The target is glycine reductase from a Bacilli bacterium, or possibly one domain of it. The binding site combines several helical segments with a short piece of strand and the loop that follows it.

The target sequence is: MILIVTNNPQVYEMCKDKNIIYLENQGFVDVLGKVRDLVHHNYMLLTHPLASNLMPDKTIYKTVILEQGSELDYGSLNVIEDAVFFASKVKRKLSTTLLTEDILEDMQLVDLEMVKDVLQEVMEG

The starting design, an 87-residue minibinder, is: QLVRAEQDPDVTIDGKPVRVLSVRVERRRPDTFLVHLIVDYKGRPVKIPAIFRIGEKEADALEGQDNPVIPFKQTLEATGPIQLLDN

Modelled complex:
């Protein structure tokens, strides 16, 4: 069973009919924490919980796609624990004051585009 | 095609250069372009979306040219936007 975990409203609107956990108004770290909990409940990562673009330390949106498994996937565990550690360093970026609606929408678009091909394949299949 | 990136953008994943397979540029807002990069990552085509913001006047000037090209060489970082996991 495929599970989508996101705080991105554009992903939610696209996928609200699907098996989705929508963390509305929560941050990047909150998404990673939820994903880590799911990995401990035998979910496997289908997408990497970290992504970089021109501004990797400044995005607040994250979408992670998982598949339900039957046992702890140590590969997924190692990846998500590293991501949580990295994200703790990102929490120290300087400012929330310059996040206009247009900038937020751009961050949402980039996050969606990074996972769109996986989402489309999952939704068709 | 109204706007495109320079032919050889510098793209790295985790500090390592990757070969760019294609670049497509889309004007998203009056001052903003969405750059669709496809790179060769470990033998697989991987999409890396990027935002390029330059200002409305500059964007209009670019689209007014006969063969518009976004001025860049940008270092882009992308880690794990794909289905591949490190196992």
């Amino acid at each position: 069973m495929i599970l989508i975990v996101t705080n991105n409203p554009q992903v939610y609107e696209m996928c609200k009919d699907k098996n989705i956990i929508y963390l509305e108004n929560q941050g990047f770290v909150d998404v990673l924490g939820k994903v880590r909990d799911l990995v401990h409940h035998n979910y496997m990562l289908l997408t990497h919980p970290l992504a970089s673009n021109l501004m990797p330390d400044k995005t607040i949106y994250k979408t992670v796609i998982l598949e339900q498994g039957s046992e702890l996937d140590y590969g997924s565990l190692n990846v998500i624990e590293d991501a949580v550690f990295f994200a703790s360093k990102v929490k120290r970026k300087l400012s929330t004051t310059l996040l206009t609606e247009d900038i937020l929408e751009d961050m949402q678009l980039v996050d969606l585009e990074m996972v769109k091909d996986v989402l489309q394949e999952v939704m068709e299949g | 095609q109204l706007v495109r990136a320079e032919q050889d953008p510098d793209v790295t994943i985790d500090g390592k250069p990757v070969r760019v397979l294609s670049v497509r540029v889309e004007r998203r807002r009056p001052d903003t372009f969405l750059v669709h990069l496809i790179v060769d990552y470990k033998g697989r085509p991987v999409k890396i979306p990027a935002i390029f913001r330059i200002g409305e006047k500059e964007a209009d000037a670019l689209e007014g040219q006969d063969n518009p090209v976004i001025p860049f060489k940008q270092t882009l970082e992308a880690t794990g936007p794909i289905q591949l996991l490190d196992n």

All structures and binding effects here are predicted by computation, and none is measured. Each mutant is made from and compared with the baseline, the best design so far. Target residues are labelled as such, and all others belong to the binder.

We begin with R28H and I51T, in the binder's third and fifth strands. R28 rests against target L109, and I51 against target D106 and V110. The mutant ranks about the same, and the starting design remains the baseline. Its binding pose is too uncertain to show what the new side chains do.

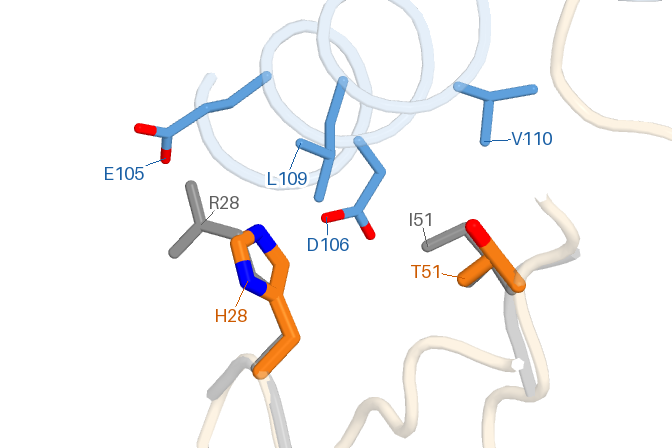
R28H and I51T are overlaid on the baseline pose near target D106, L109 and V110, with old side chains gray, new ones orange and target residues blue. Dashes in these pictures mark polar contacts in a single prediction; the text goes by what most predictions agree on, which may be fewer bonds.

Next come P49V, E77T and I82H. P49, in the fifth strand, lies against target V110, E113 and M114. E77 grazes target S52 and N53, and loop residue I82 grazes target H48. This mutant is a better predicted binder and becomes the baseline.

In a shifted pose, V49 contacts target E113 and M114 and makes a backbone hydrogen bond to target N53. T77 has no stable contact, and H82 brushes target L50, A51 and S52. Unlike proline, valine has a backbone NH to donate, which may help offset the loss of a hydrogen bond from R29 and a salt bridge from K47. The three mutations share the credit.

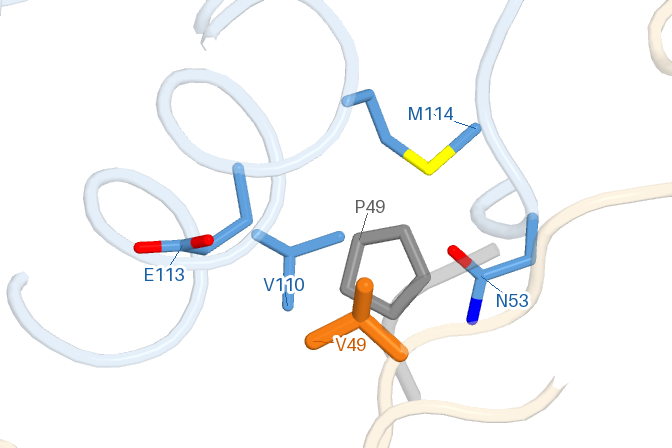
P49V is shown with target N53, V110, E113 and M114.

Now take R29Y, A78Y and N87D. R29, in the third strand, forms salt bridges with target E105 and D106. A78 has no stable contact, and N87 only skims target L46. Predicted affinity falls sharply, and no reliable pose emerges. Removing a positive charge from beside two carboxylates is a plausible cause.

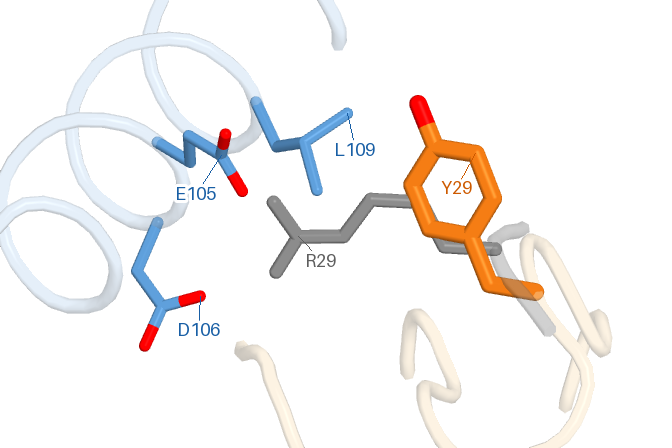
R29Y is overlaid on the baseline pose beside target E105, D106 and L109.

A5L changes a loop residue with no lasting target contact, while H36T changes a fourth-strand residue that leans on target E113. The pair comes out ahead in the prediction and is carried forward. L5 makes no steady contact either, and T36 only grazes target E113. However, the pose shifts: R29 settles against target D102, P81 meets target F86, and K47 forms a salt bridge with target D117. The smaller threonine may allow this reseating.

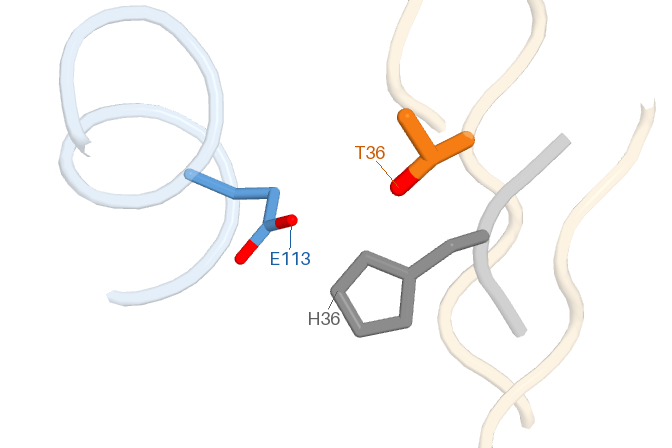
H36T is shown beside target E113.

In R24I with T79V, the arginine has no steady partner in this pose, and the loop threonine brushes target S52. The mutant ranks worse and is set aside. V79 gains contacts with target M55, P56 and F86, but K47, A78 and P81 lose theirs with target M114, S52 and F86, respectively. The local gain may cost more elsewhere.

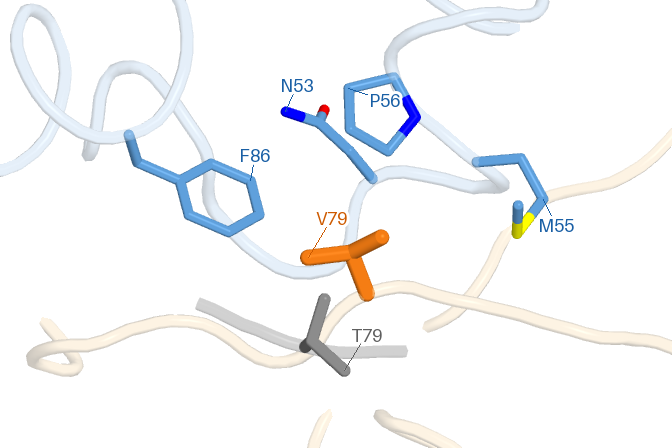
T79V is shown with target N53, M55, P56 and F86.

F52N replaces a fifth-strand phenylalanine that has no stable contact with the target. It is expected to enhance affinity and joins the baseline. N52 has no such contact either, so the effect is presumably indirect. H82 now lies against target H48 and L85 against target L46, while A78 and P81 lose contacts.

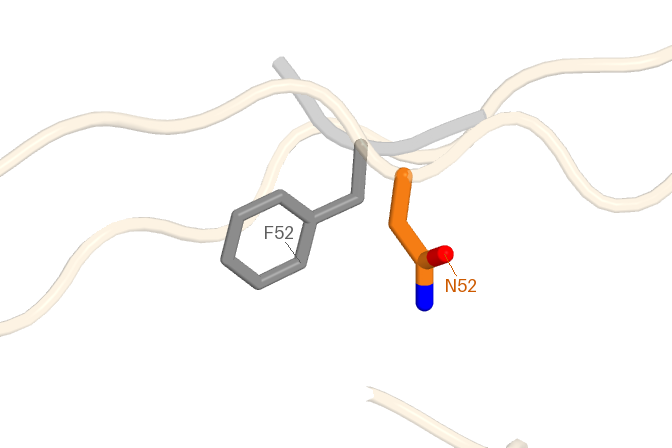
F52N is shown with the old binder overlaid on the new pose and no target residue near enough to draw.

Q7A, P81D and H82I all fall in loops. Q7 has no steady partner, P81 grazes target H48, and H82 nestles against target H48, L50 and F86. The result is a poorer predicted binder, so the baseline stands. A7 remains unengaged, D81 meets target F86, and I82 trades target F86 for target S52. A carboxylate may be a poorer neighbour for that phenyl ring than histidine is.

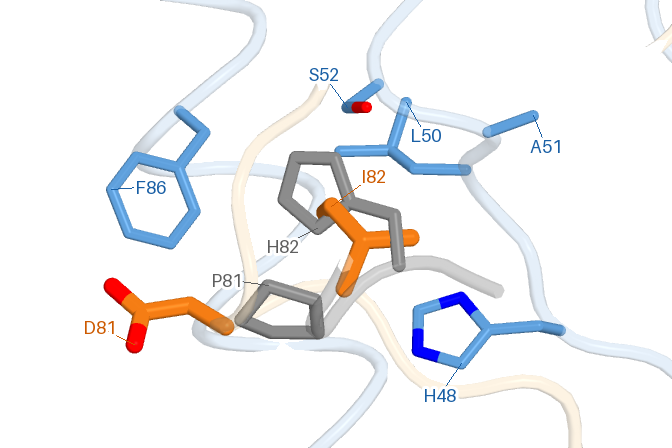
H82I and P81D are shown with target H48, L50, A51, S52 and F86.

Consider R28Y with T77Q. R28 touches target L109 and pairs with target E113, although it also lies near the like charge of target K116. T77, in the sixth strand, skims target N53. The mutant comes out far behind in the prediction. Y28 keeps the leucine contact but cannot form the salt bridge, Q77 touches only lightly, and L85 leaves target L46. The lost contacts may outweigh any relief of charge repulsion.

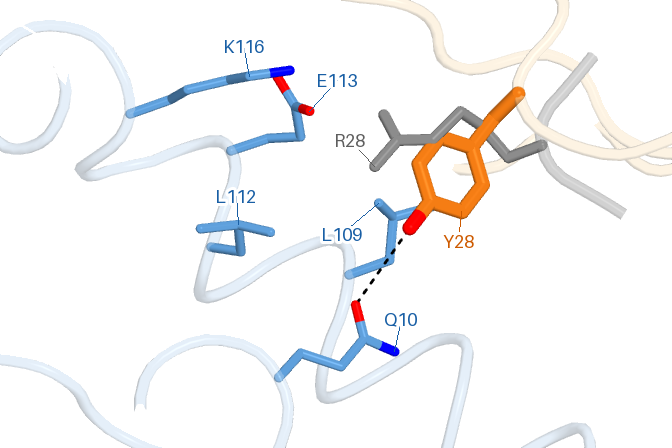
R28Y is shown with target Q10, L109, L112, E113 and K116.

The next mutant combines R53Y, H82I and Q83E. R53, in the fifth strand, pairs with target D106. H82 contacts target H48, L50 and F86, and Q83 brushes target A51 and S52. Together these mutations are expected to reduce affinity greatly.

Y53 still hydrogen-bonds to target D106, but without a complementary charge. I82 retains only target H48, and E83 has no steady contact. As the pose shifts, R29 loses target E105 and L85 loses target L45 and L46, so the damage appears to span both ends of the interface.

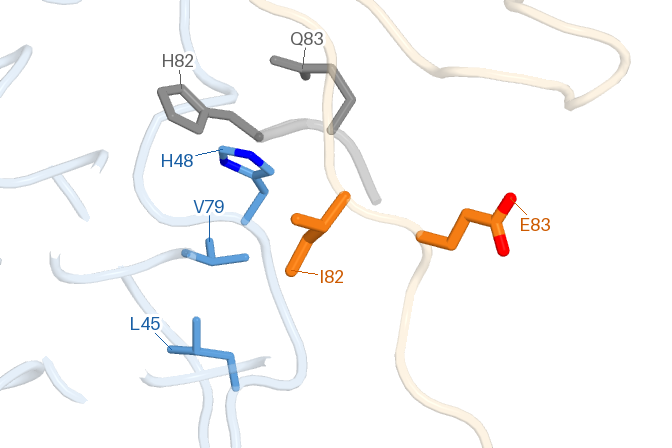
H82I and Q83E are shown with target L45, H48 and V79, with the old binder overlaid on the new pose.

L34P alters a fourth-strand leucine that rests on target E113. It ranks far worse. P34 touches target L109 and E113, but the pose moves. New salt bridges form with target K116 and D117, while those from R24 to target E113 and from R29 to target D106 break. Proline suits strand interiors poorly and probably distorts the binding sheet.

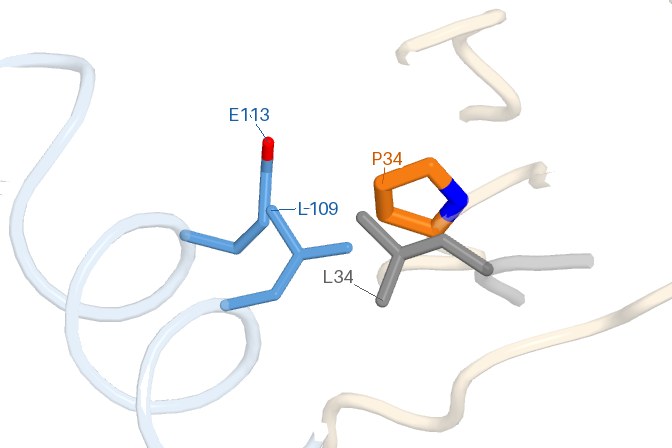
L34P is shown beside target L109 and E113.

Y41W and P81L enlarge a fourth-strand residue with no stable contact and a loop residue that grazes target H48. This is a much poorer predicted binder. Neither new side chain engages the target, and in the shifted pose L85 loses target L46, T47 and H48. Added bulk may displace the binder's terminal loop.

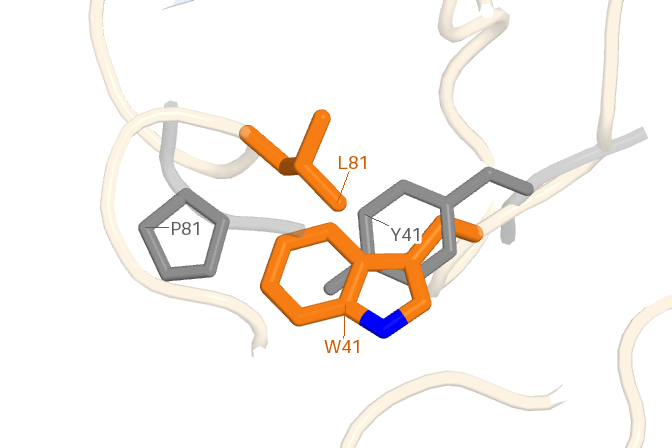
P81L and Y41W are shown with no target residue near enough to draw.

R29I and K47R change two basic residues. R29 pairs with target E105 and D106. K47, in the fifth strand, hydrogen-bonds to the backbone of target E113, lies along target M114 and pairs with target D117. The mutant falls far behind in the prediction and has no dependable pose. Losing the charge at 29 is again a suspect, so we cannot tell whether arginine alone would be tolerated at 47.

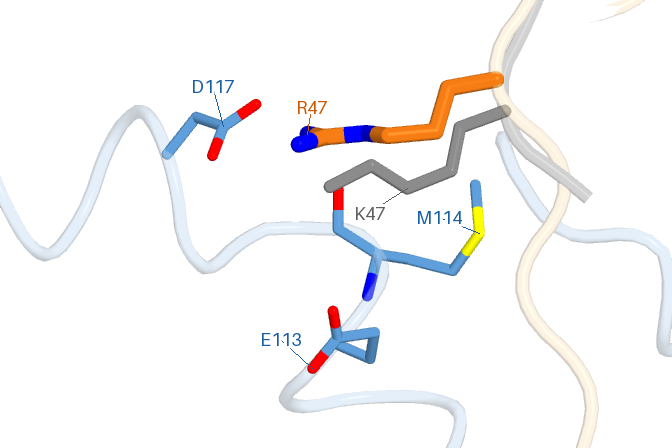
K47R is overlaid on the baseline pose beside target E113, M114 and D117.

Turn to T79S and L85M, both in the terminal loop. T79 brushes target M55, while L85 fits against target L45, L46, T47, H48 and V79. The pair is expected to reduce affinity. S79 keeps its light contact, but M85 holds only target T47. Branched leucine seems to fill this patch better than flexible methionine, despite a new salt bridge between E26 and target K116.

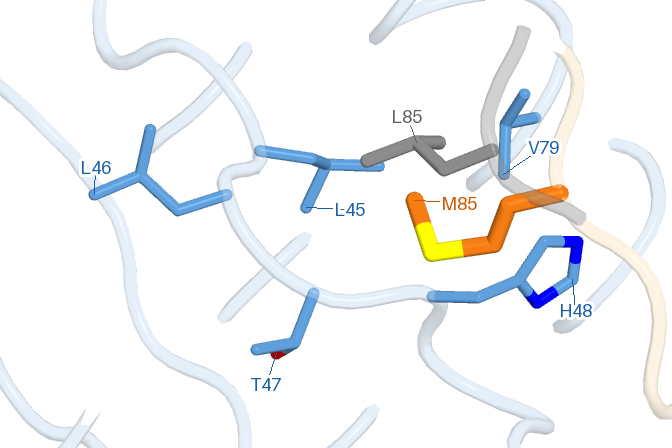
L85M is shown with target L45, L46, T47, H48 and V79.

R28F, K47Q and T79V replace the partners of target E113 and D117, along with the threonine that skims target M55. The mutant ranks far worse, and its pose cannot be trusted. Removing two positive charges opposite an acidic helix is a likely explanation.

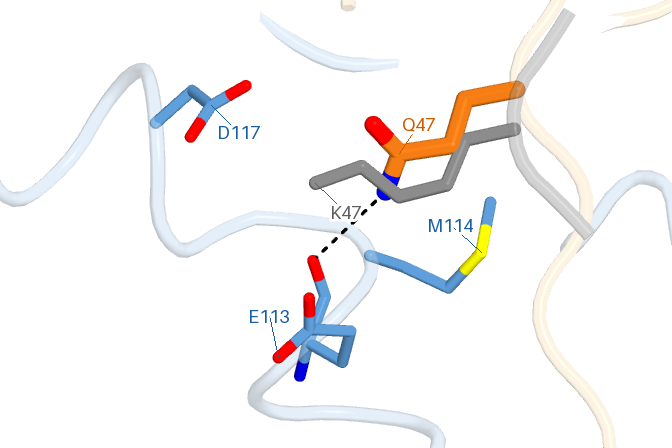
K47Q is shown with target E113, M114 and D117.

I38Q changes a fourth-strand residue without a steady partner, and P81A changes the proline that grazes target H48. The mutant comes out ahead in the prediction and becomes the baseline. Q38 stays unengaged, but A81 makes a backbone hydrogen bond to target H48, and R29 adds a salt bridge with target D102. Aspartate and leucine also free the backbone NH at 81 without forming this bond, so alanine's small size may matter. Q38 could contribute indirectly.

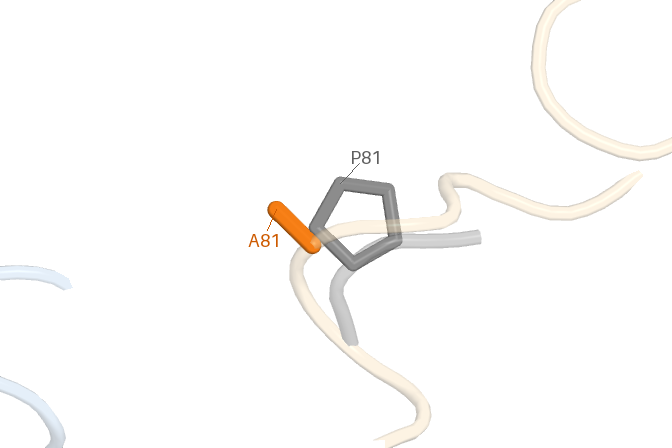
P81A is shown with no target residue near enough to draw.

In R24K with K47T, R24 of the third strand now pairs with target E113, and K47 contacts target E113, M114 and D117. These mutations are expected to reduce affinity greatly. K24 keeps its salt bridge but sits near target K116. T47 retains target M114 and makes a backbone hydrogen bond to target S52, but loses target E113 and D117. L85 also leaves target L45 and L46. Short, neutral threonine probably cannot substitute for lysine's reach and charge.

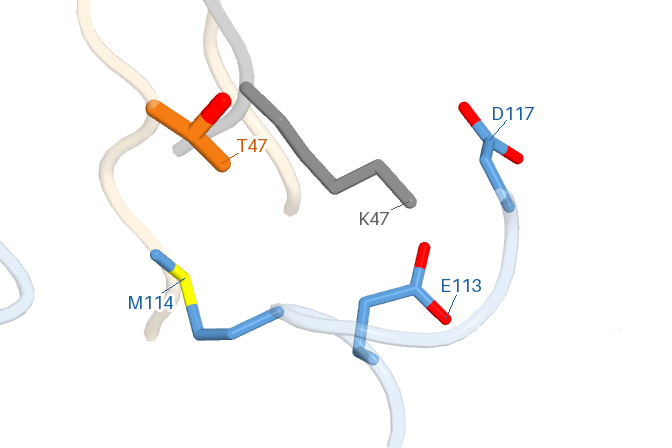
K47T is shown beside target E113, M114 and D117.

R24I with L84K changes the arginine paired with target E113 and a loop leucine that brushes target H48. The result is a much poorer predicted binder. K84 touches target V79 and pairs with target D82, but I24 has no stable contact, T36 leaves target E113 and L85 leaves target L46. The new salt bridge apparently fails to repay these losses.

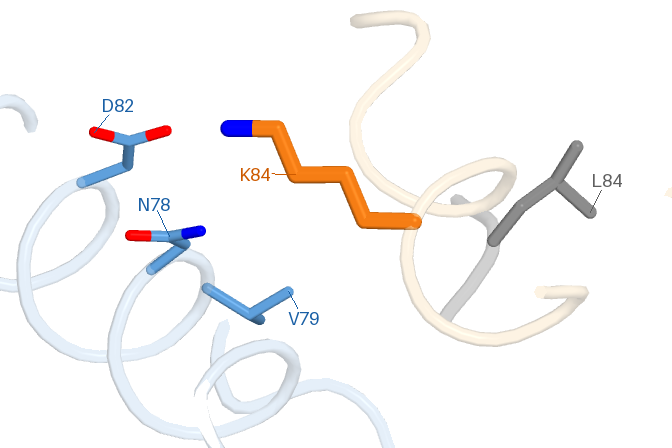
L84K is shown with target N78, V79 and D82, with the old binder overlaid on the new pose.

The best design overall carries A5L, H36T, I38Q, P49V, F52N, E77T, P81A and I82H. It ranks far better than the start, and its interface is predicted with confidence.

Its sequence is: QLVRLEQDPDVTIDGKPVRVLSVRVERRRPDTFLVTLQVDYKGRPVKIVAINRIGEKEADALEGQDNPVIPFKQTLTATGAHQLLDN

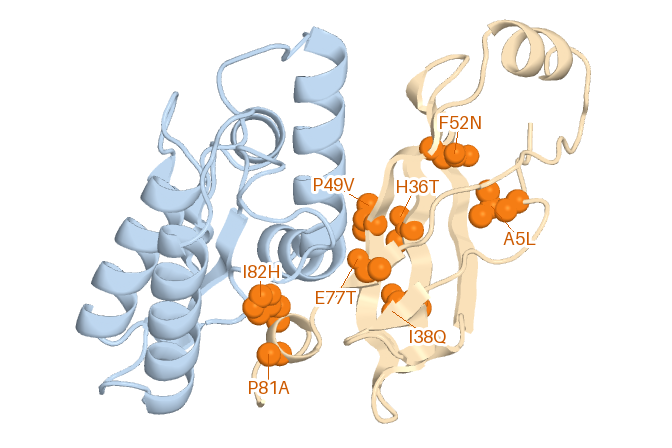
The final complex has the target in pale blue, the binder in pale orange and the side chains that differ from the start as orange spheres.

What does this target want? The predictions favor long, positive side chains along its acidic helix: R29 for target D102, E105 and D106, R53 for target D106, R24 for target E113, and K47 for target D117. Between these charges, V49 and I51 supply branched hydrophobic side chains around target V110 and M114. R28 covers target L109, while L34 and the small, polar T36 meet target E113.

Along the target's loop, the predictions favor backbone hydrogen bonds from V49 to target N53 and from a small residue at 81 to target H48. They also favor histidine at 82, against target H48, L50 and F86, and leucine at 85, against target L45 through H48. They argue against proline at 34, neutral replacements at 29 and 47, and changes that pull L85 from its patch. Most of these preferences are inferred from mutations made in combination, so they are less certain for any single position.